# Side-chain substitutions in a minibinder against a nucleotidyltransferase domain

The binder covers a mixed surface on a nucleotidyltransferase domain-containing protein from Eubacteriales: a helix carrying basic and hydrophobic side chains, strands with exposed acids and backbone groups, and loops bearing aromatic rings. All structures and binding effects described here come from computational prediction rather than measurement.

Target sequence: MHSTLLSMQTELNSIITQVISSCEAEKIILFGSRSREHYRENSDFDLCIICPSNNKRRTLANLYCNVDSNYPIDFLLYTPTEWRQAVKDVCSFAYAINQEGVVLYGRQCEI

Starting binder sequence: MDEKLIERQIRSAKKQIRRIFGRENLTFKIKVKRMSDEELEKLVEELESSPNVKIAPELNGFLKLSKNGLLVPVYDKNDKIKVGILIDIEVQ

A model of the two together, with the target as the first chain:
Amino acid sequence: MHSTLLSMQTELNSIITQVISSCEAEKIILFGSRSREHYRENSDFDLCIICPSNNKRRTLANLYCNVDSNYPIDFLLYTPTEWRQAVKDVCSFAYAINQEGVVLYGRQCEI
Amino acid sequence: MDEKLIERQIRSAKKQIRRIFGRENLTFKIKVKRMSDEELEKLVEELESSPNVKIAPELNGFLKLSKNGLLVPVYDKNDKIKVGILIDIEVQ
Repeated sequence: MHSTLLSMQTELNSIITQVISSCEAEKIILFGSRSREHYRENSDFDLCIICPSNNKRRTLANLYCNVDSNYPIDFLLYTPTEWRQAVKDVCSFAYAINQEGVVLYGRQCEI
Repeated sequence: MDEKLIERQIRSAKKQIRRIFGRENLTFKIKVKRMSDEELEKLVEELESSPNVKIAPELNGFLKLSKNGLLVPVYDKNDKIKVGILIDIEVQ
């Protein structure tokens, strides 16, 4: 077993922990090149974060400020309401992420 | 230190703009414009409170500045707005 696979899993776990500490994330989805079987070693982590927010740009800045990684991370943020509506549109980027992404974290909310 | 955080957010914003606008087959150009902190903060507050401003979910909280322009405020670690990104959209 090559240490590269263990390093990626360790890096992902660290990223998830830091995101959850920085916002009330309900779901974290890895998309883009790293969500596929054959990715480039230095490619970005593309993360879709579903998280309540009253100011998405401030939430994004907080994530960029508080989340450290050995690799570049790009964040895409949806509120839960935005996500639920966006995934219904087959032409949307959210639909593509929902179809092709890898769910890394999911918080169960019970009413 | 703040400049590195701002540049990371600019790079990420450009990438997301290209992903979203590229899916819609639009030709566009990206220009980064820096404004004074006070001017940018005032502009963002006015745009966020305006009924004429729409924030598209897929555009990660971008603000519509004009018919063909979008503004992306970029914050530093002190929640201060530092940079606006303007996108010129040319429809072919």

In the 92-residue starting design, the first helix sets L5, R8, Q9 and S12 against target Y64, while R11, K15 and R19 meet an acidic patch formed by target D44, D46 and D74. A binder loop brings P57, E58 and N60 to the interface, and the third strand lies against target R57 and R58. Each design below is made from, and compared with, the best one so far, called the working design.

## R19L+E58H

R19L+E58H gives a predicted loss, and the starting design stays in place. Binder R19, in the first helix, forms a salt bridge with target D46 and rests against target F31 and F93; binder loop residue E58 also touches target F93. The variant cannot be placed reliably on the target. Removing the salt bridge may contribute, but the two effects cannot be separated.

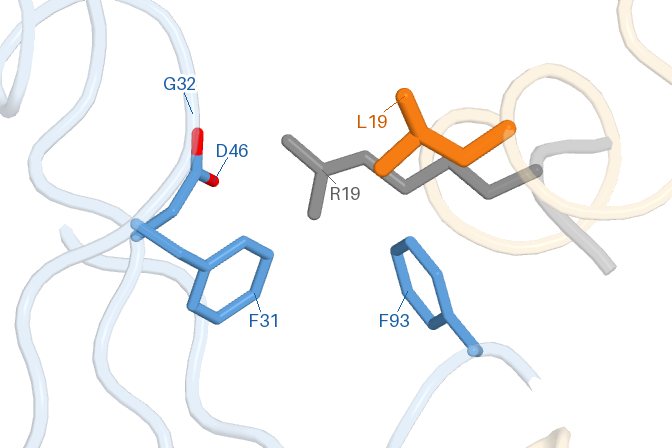
R19L near target F31, D46 and F93, with the old side chain in gray, the new one in orange and target residues in blue. The close-ups each come from a single predicted structure, whose polar contacts are dashed; the discussion ignores those that don't recur across predictions.

## R8K+R11Y+F62M

A large predicted gain follows R8K+R11Y+F62M, which becomes the working design. In the binder's first helix, K8 retains the hydrogen bond to the backbone of target Y64, and Y11 replaces a salt bridge to target D44 with a hydrogen bond and close packing. Binder loop residue M62 grazes target R57, whereas F62 has no persistent partner. Binder Q9 also gains a hydrogen bond to target R57. No single substitution can take the credit.

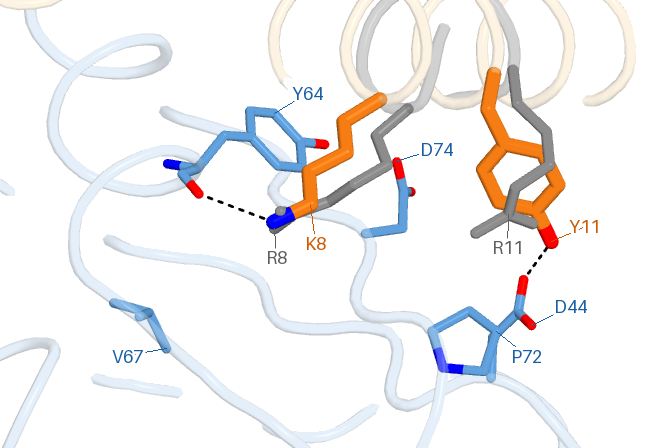
R8K and R11Y with target D44, Y64, V67, P72 and D74.

## K15Q

K15Q brings a predicted loss and is not kept. From the first helix, binder K15 forms salt bridges with target D44 and D46, whereas glutamine only brushes target D44 and D74. A neutral amide probably compensates for these clustered negative charges less well than lysine does.

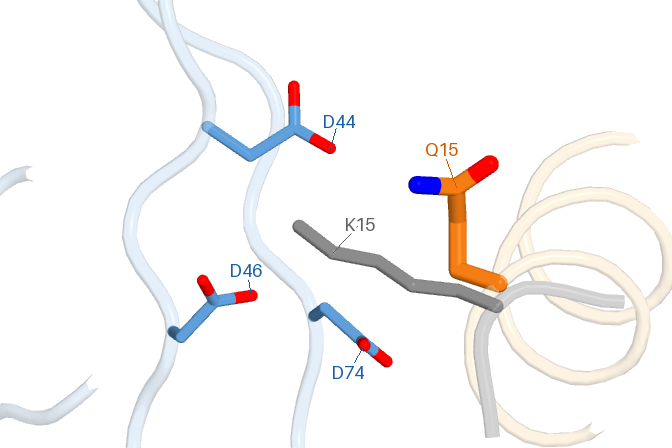
K15Q beside target D44, D46 and D74.

## M62K

M62K is set aside with a large predicted loss. The binder's loop methionine makes only slight contact with target R57, and with lysine there is no dependable model of the complex. Repulsion from that arginine is a plausible cause, since both phenylalanine and methionine are uncharged and are accommodated here.

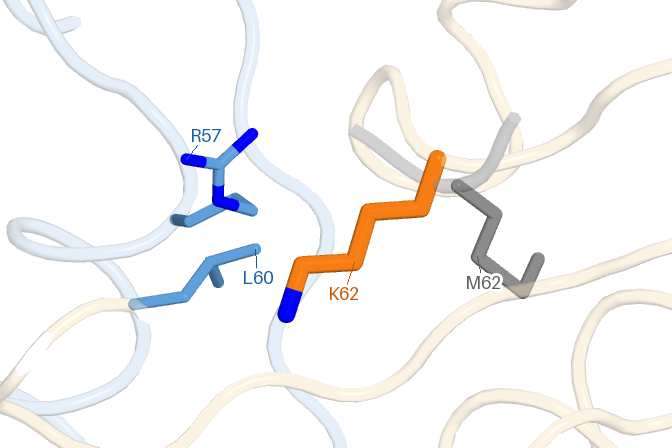
M62K near target R57 and L60.

## D79G

D79G produces a predicted gain and joins the working design. The binder's loop aspartate forms a salt bridge with target R58; glycine instead hydrogen-bonds to that residue through its backbone. Elsewhere, binder R23 gains a hydrogen bond to the backbone of target C91. Glycine's conformational freedom may let the loop settle in a way that outweighs the missing ion pair.

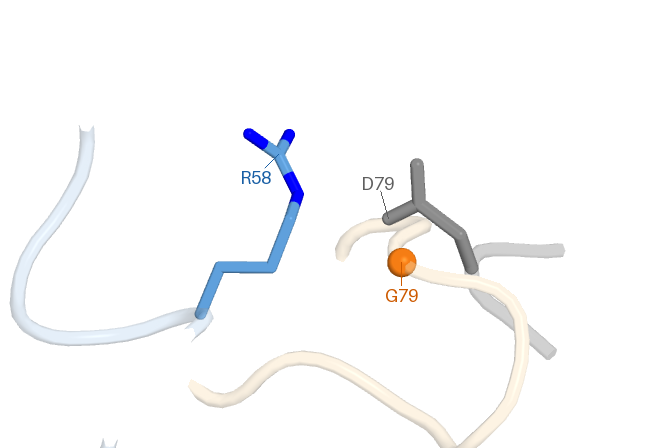
D79G next to target R58.

## R23I+G61W

With R23I+G61W the predicted loss is large, and neither is retained. Isoleucine cannot make the hydrogen bond from binder R23, in the first helix, to target C91. Binder loop residue G61 lies close to target K56 and R57, where tryptophan may not fit. Either could matter, as the variant's binding arrangement is unresolved.

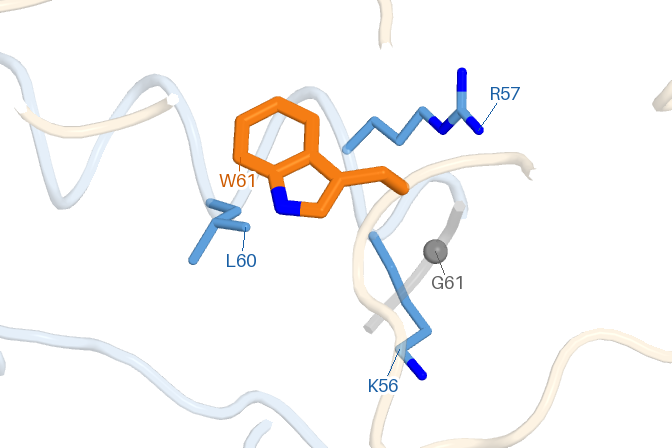
G61W with target K56, R57 and L60.

## L5Y+I20V

L5Y+I20V, both in the first helix, yields a predicted gain and is carried forward. Binder L5 touches target A61 and Y64, while Y5 rests on target Y64 alone, possibly benefiting from contact between aromatic rings. The shorter binder V20 gives up isoleucine's contact with target F93.

Polar contacts also appear between binder K8 and the backbone of target I73, binder K15 and target D74, and binder E48 and target N55. The gain may therefore reflect a broader adjustment of the interface.

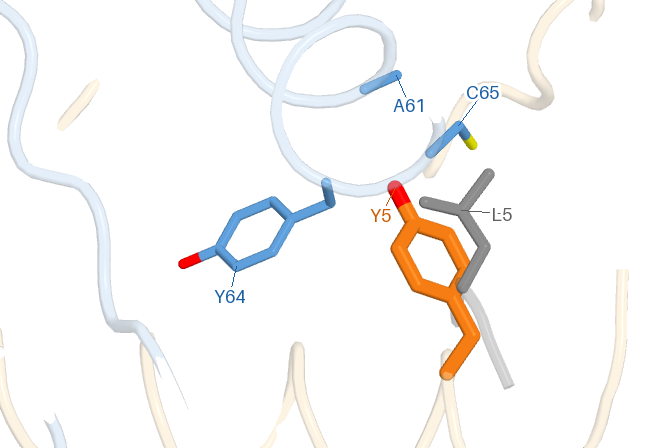
L5Y beside target A61, Y64 and C65.

## K8R+S12Q+K82D

A predicted loss accompanies K8R+S12Q+K82D, so the working design stands. In the first helix, binder K8 now engages target D44, Y64 and I73, whereas R8 finds no lasting partner. Binder Q12 exchanges serine's hydrogen bond to target D74 for bonds to target Y64 and the I73 backbone. Binder position 82, in the fourth strand, has no stable contact in either form. Glutamine's added contacts apparently do not offset the other changes.

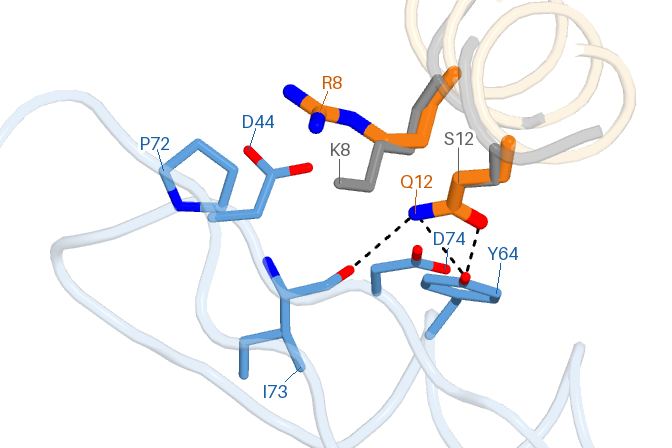
S12Q and K8R among target D44, Y64, I73 and D74.

## K8R+Q9R+Y75F

K8R+Q9R+Y75F causes a large predicted loss and is dropped. Binder R8 lies against target P72 in place of lysine's partners, and binder R9 stays on target Y64 but lacks glutamine's hydrogen bond to target R57. In the third strand, binder F75 touches target R57 and A61, where tyrosine touches target R57 and R58. The missing polar contacts are a likely contributor.

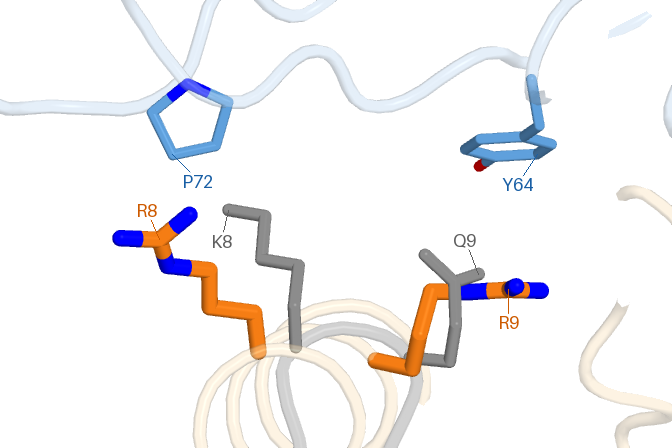
K8R and Q9R near target Y64 and P72, with the old binder superimposed on the new pose.

## K15D+N60D+D76E

For K15D+N60D+D76E the result is a large predicted loss, and the working design is unchanged. No reliable complex emerges. Binder D15 would face target D46 and D74 with a like charge, and binder D60 would alter a loop residue that hydrogen-bonds to the backbone of target F75 and L77. Binder loop residue D76 only skims target A61, so the effect of lengthening it is unclear.

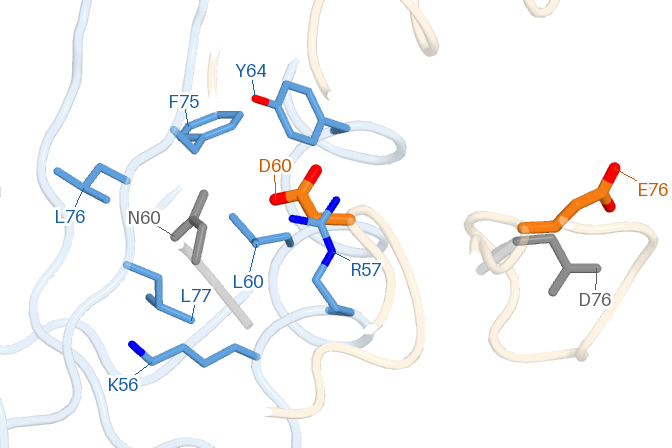
N60D and D76E overlaid on the earlier design's pose, with target K56, R57, F75 and L77.

## Y11F

Y11F leaves predicted binding essentially unchanged, and the working design keeps tyrosine. At this stage either ring on the binder's first helix makes only marginal contact with target D44, which suggests that the hydroxyl is dispensable. Binder R23 loses its contact with target F93 at no evident cost.

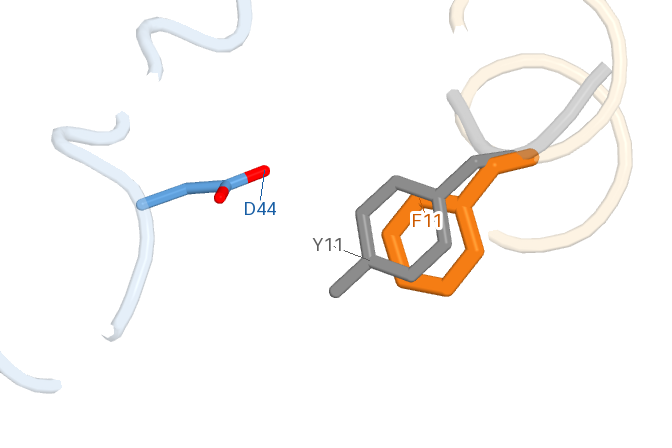
Y11F beside target D44.

## P57N+Y75F+K77L

P57N+Y75F+K77L incurs a large predicted loss and is not adopted. In the working design, loop residue P57 sits against target Y78 and E82, strand residue Y75 against target R57 and R58, and loop residue K77 against target C65. The variant has no well-defined position on the target. Losing proline's rigidity might loosen its loop, though the other substitutions could equally contribute.

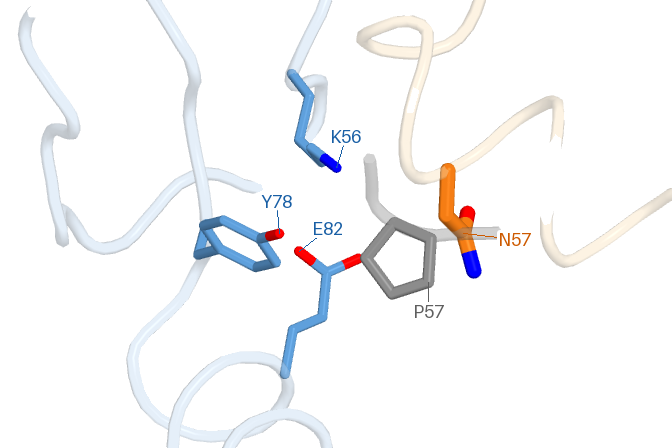
P57N with target K56, Y78 and E82.

## R19I

On its own, R19I leads to a large predicted loss, so arginine stays. Binder R19 combines contact with target F31 and F93 with a salt bridge to target D46, and the isoleucine variant cannot be positioned with confidence. Together with the earlier leucine-containing design, this suggests that a hydrophobic side chain cannot replace arginine's reach and charge.

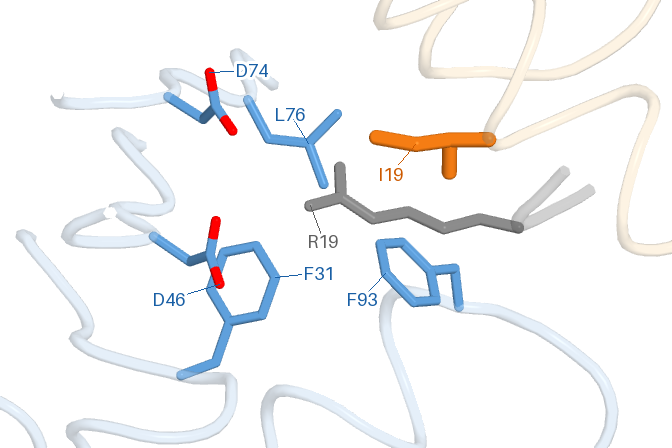
R19I among target F31, D46, D74, L76 and F93.

## Q9R+Y75F

A large predicted loss rules out Q9R+Y75F. The pair removes the binder amide that hydrogen-bonds to target R57 and the hydroxyl of the binder ring lying against target R57 and R58. Its new contacts are too uncertain to describe. The pair is thus unfavorable even without K8R, although the share of each remains unknown.

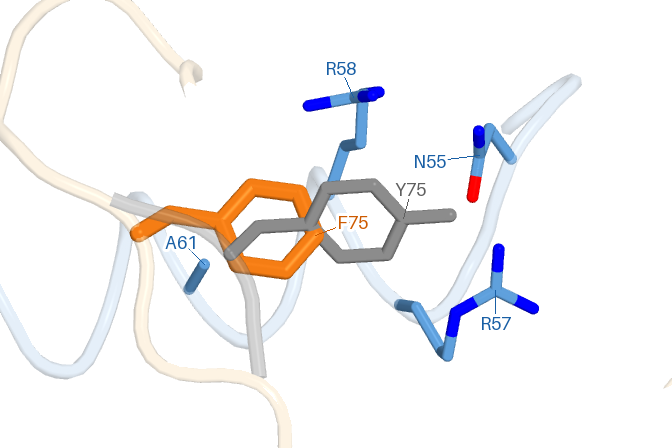
Y75F near target N55, R57, R58 and A61.

## Y5R+Q16R+R23L

Y5R+Q16R+R23L, all in the first helix, shows a large predicted loss and is discarded. Beforehand, binder Y5 rests on target Y64, binder R23 rests on target F93, and binder Q16 lightly touches target R57 and F75. The variant gives no trustworthy arrangement, so lost aromatic packing and added positive charge near target R57 are only candidate explanations.

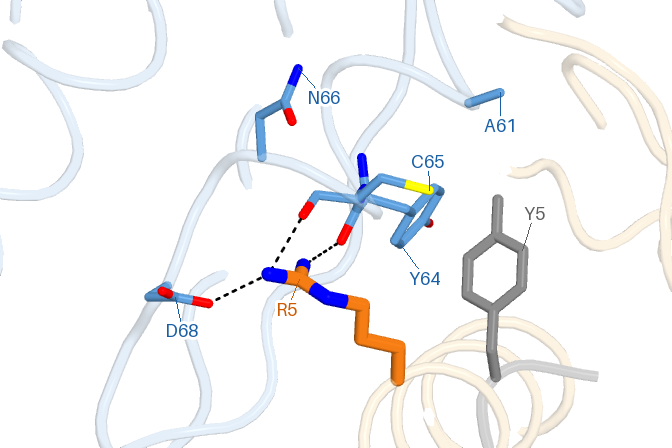
Y5R with target A61, Y64 and C65.

## N60D

N60D alone results in a large predicted loss, and asparagine is retained. Binder N60 nestles against target L60 and L76 and hydrogen-bonds to the backbone of target F75 and L77. Aspartate loses these contacts, forming a salt bridge with target K56 while approaching the like charge of target E82. Although similar in size, it lacks asparagine's side-chain hydrogen-bond donor, which probably prevents it from pairing with the target strand in the same way.

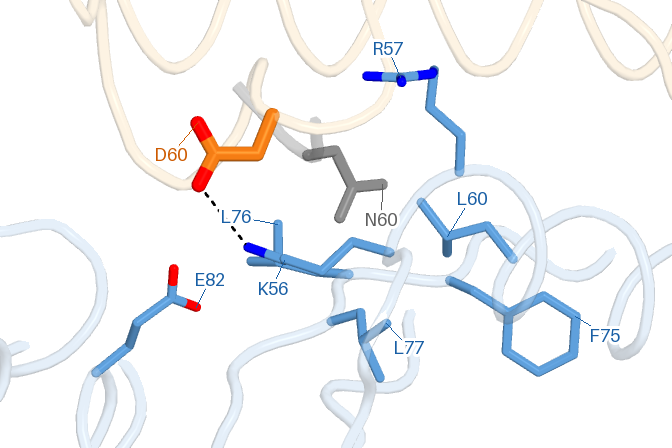
N60D among target K56, L60, F75, L76, L77 and E82.

## Y5L+K8R+Q9R

The predicted loss from Y5L+K8R+Q9R is large, and the working design stands. All three binder positions still touch target Y64. However, binder R8 bonds to the backbone of target Y64 and V67 instead of engaging target D44 and I73, and binder R9 lacks the bond to target R57. Q9R recurs in designs with large predicted losses, perhaps because it brings like charges together, but it is never tested alone.

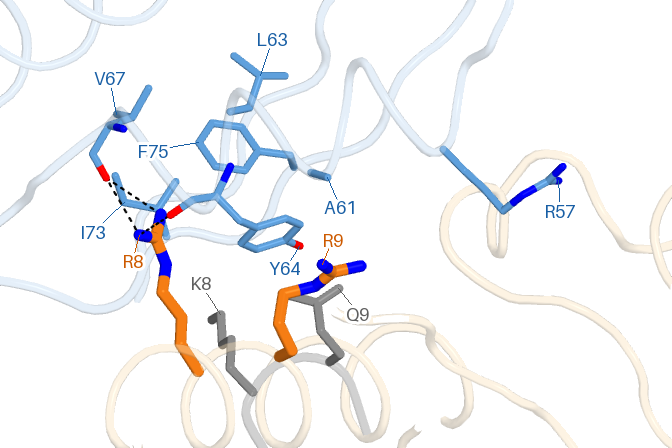
K8R and Q9R near target R57, Y64, V67 and I73.

## D76I

D76I carries a large predicted loss and is not kept. Binder loop residue D76 has only a glancing contact with target A61, and the variant cannot be placed reliably. The contacts do not explain this result; aspartate might instead support the shape of the binder's own loop.

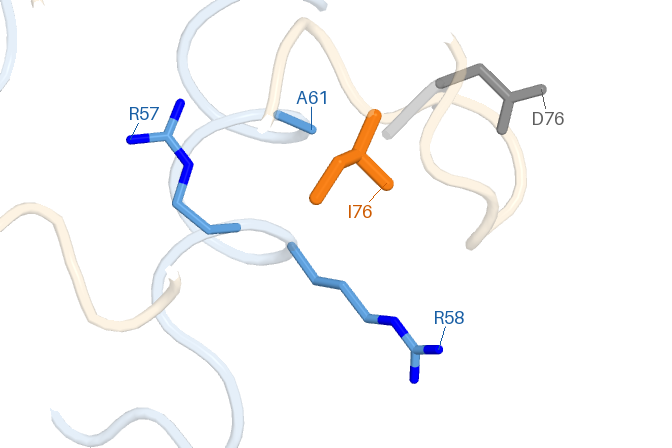
D76I overlaid on the earlier design's pose, with target R57, R58 and A61.

## L5Y+R8K+R11Y+I20V+F62M+D79G

The best design of the series combines R8K+R11Y+F62M, D79G and L5Y+I20V. It shows a large predicted gain over the start, and its interface is modelled with confidence.

Final binder sequence: MDEKYIEKQIYSAKKQIRRVFGRENLTFKIKVKRMSDEELEKLVEELESSPNVKIAPELNGMLKLSKNGLLVPVYDKNGKIKVGILIDIEVQ

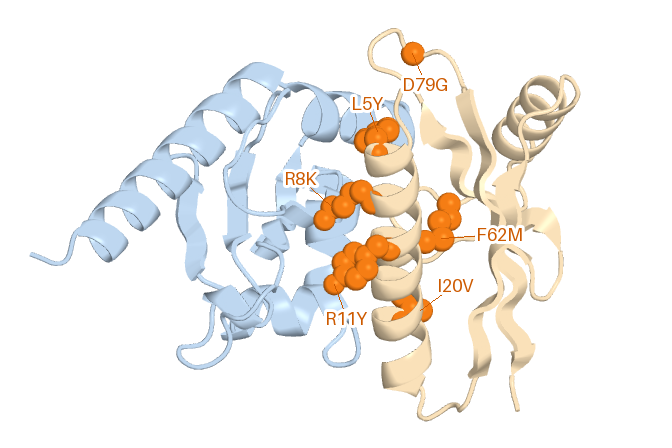
The whole final complex, with the target in pale blue, the binder in pale orange and side chains that differ from the start as orange spheres.

The predictions favor long, positively charged side chains facing the target's acidic patch: lysine at binder position 15 and arginine at 19, where it also reaches target F31 and F93. They favor asparagine at binder position 60, bonded to the backbone of target F75 and L77, and, for less obvious reasons, aspartate at binder position 76. Single substitutions support each preference, as they do glycine at binder position 79 and either tyrosine or phenylalanine at 11.

Evidence from combined substitutions is less specific. It favors binder Y5, K8 and Q9 around target Y64, the small polar binder S12 beside target D74, binder P57 against target Y78, and binder Y75 against target R57 and R58.

The predictions argue against acids at binder positions 15 and 60, aliphatic replacements at 19, and lysine at 62. More tentatively, they disfavor other added positive charge or bulk near target R57, where the preferred binder partners are neutral side chains that pack or hydrogen-bond.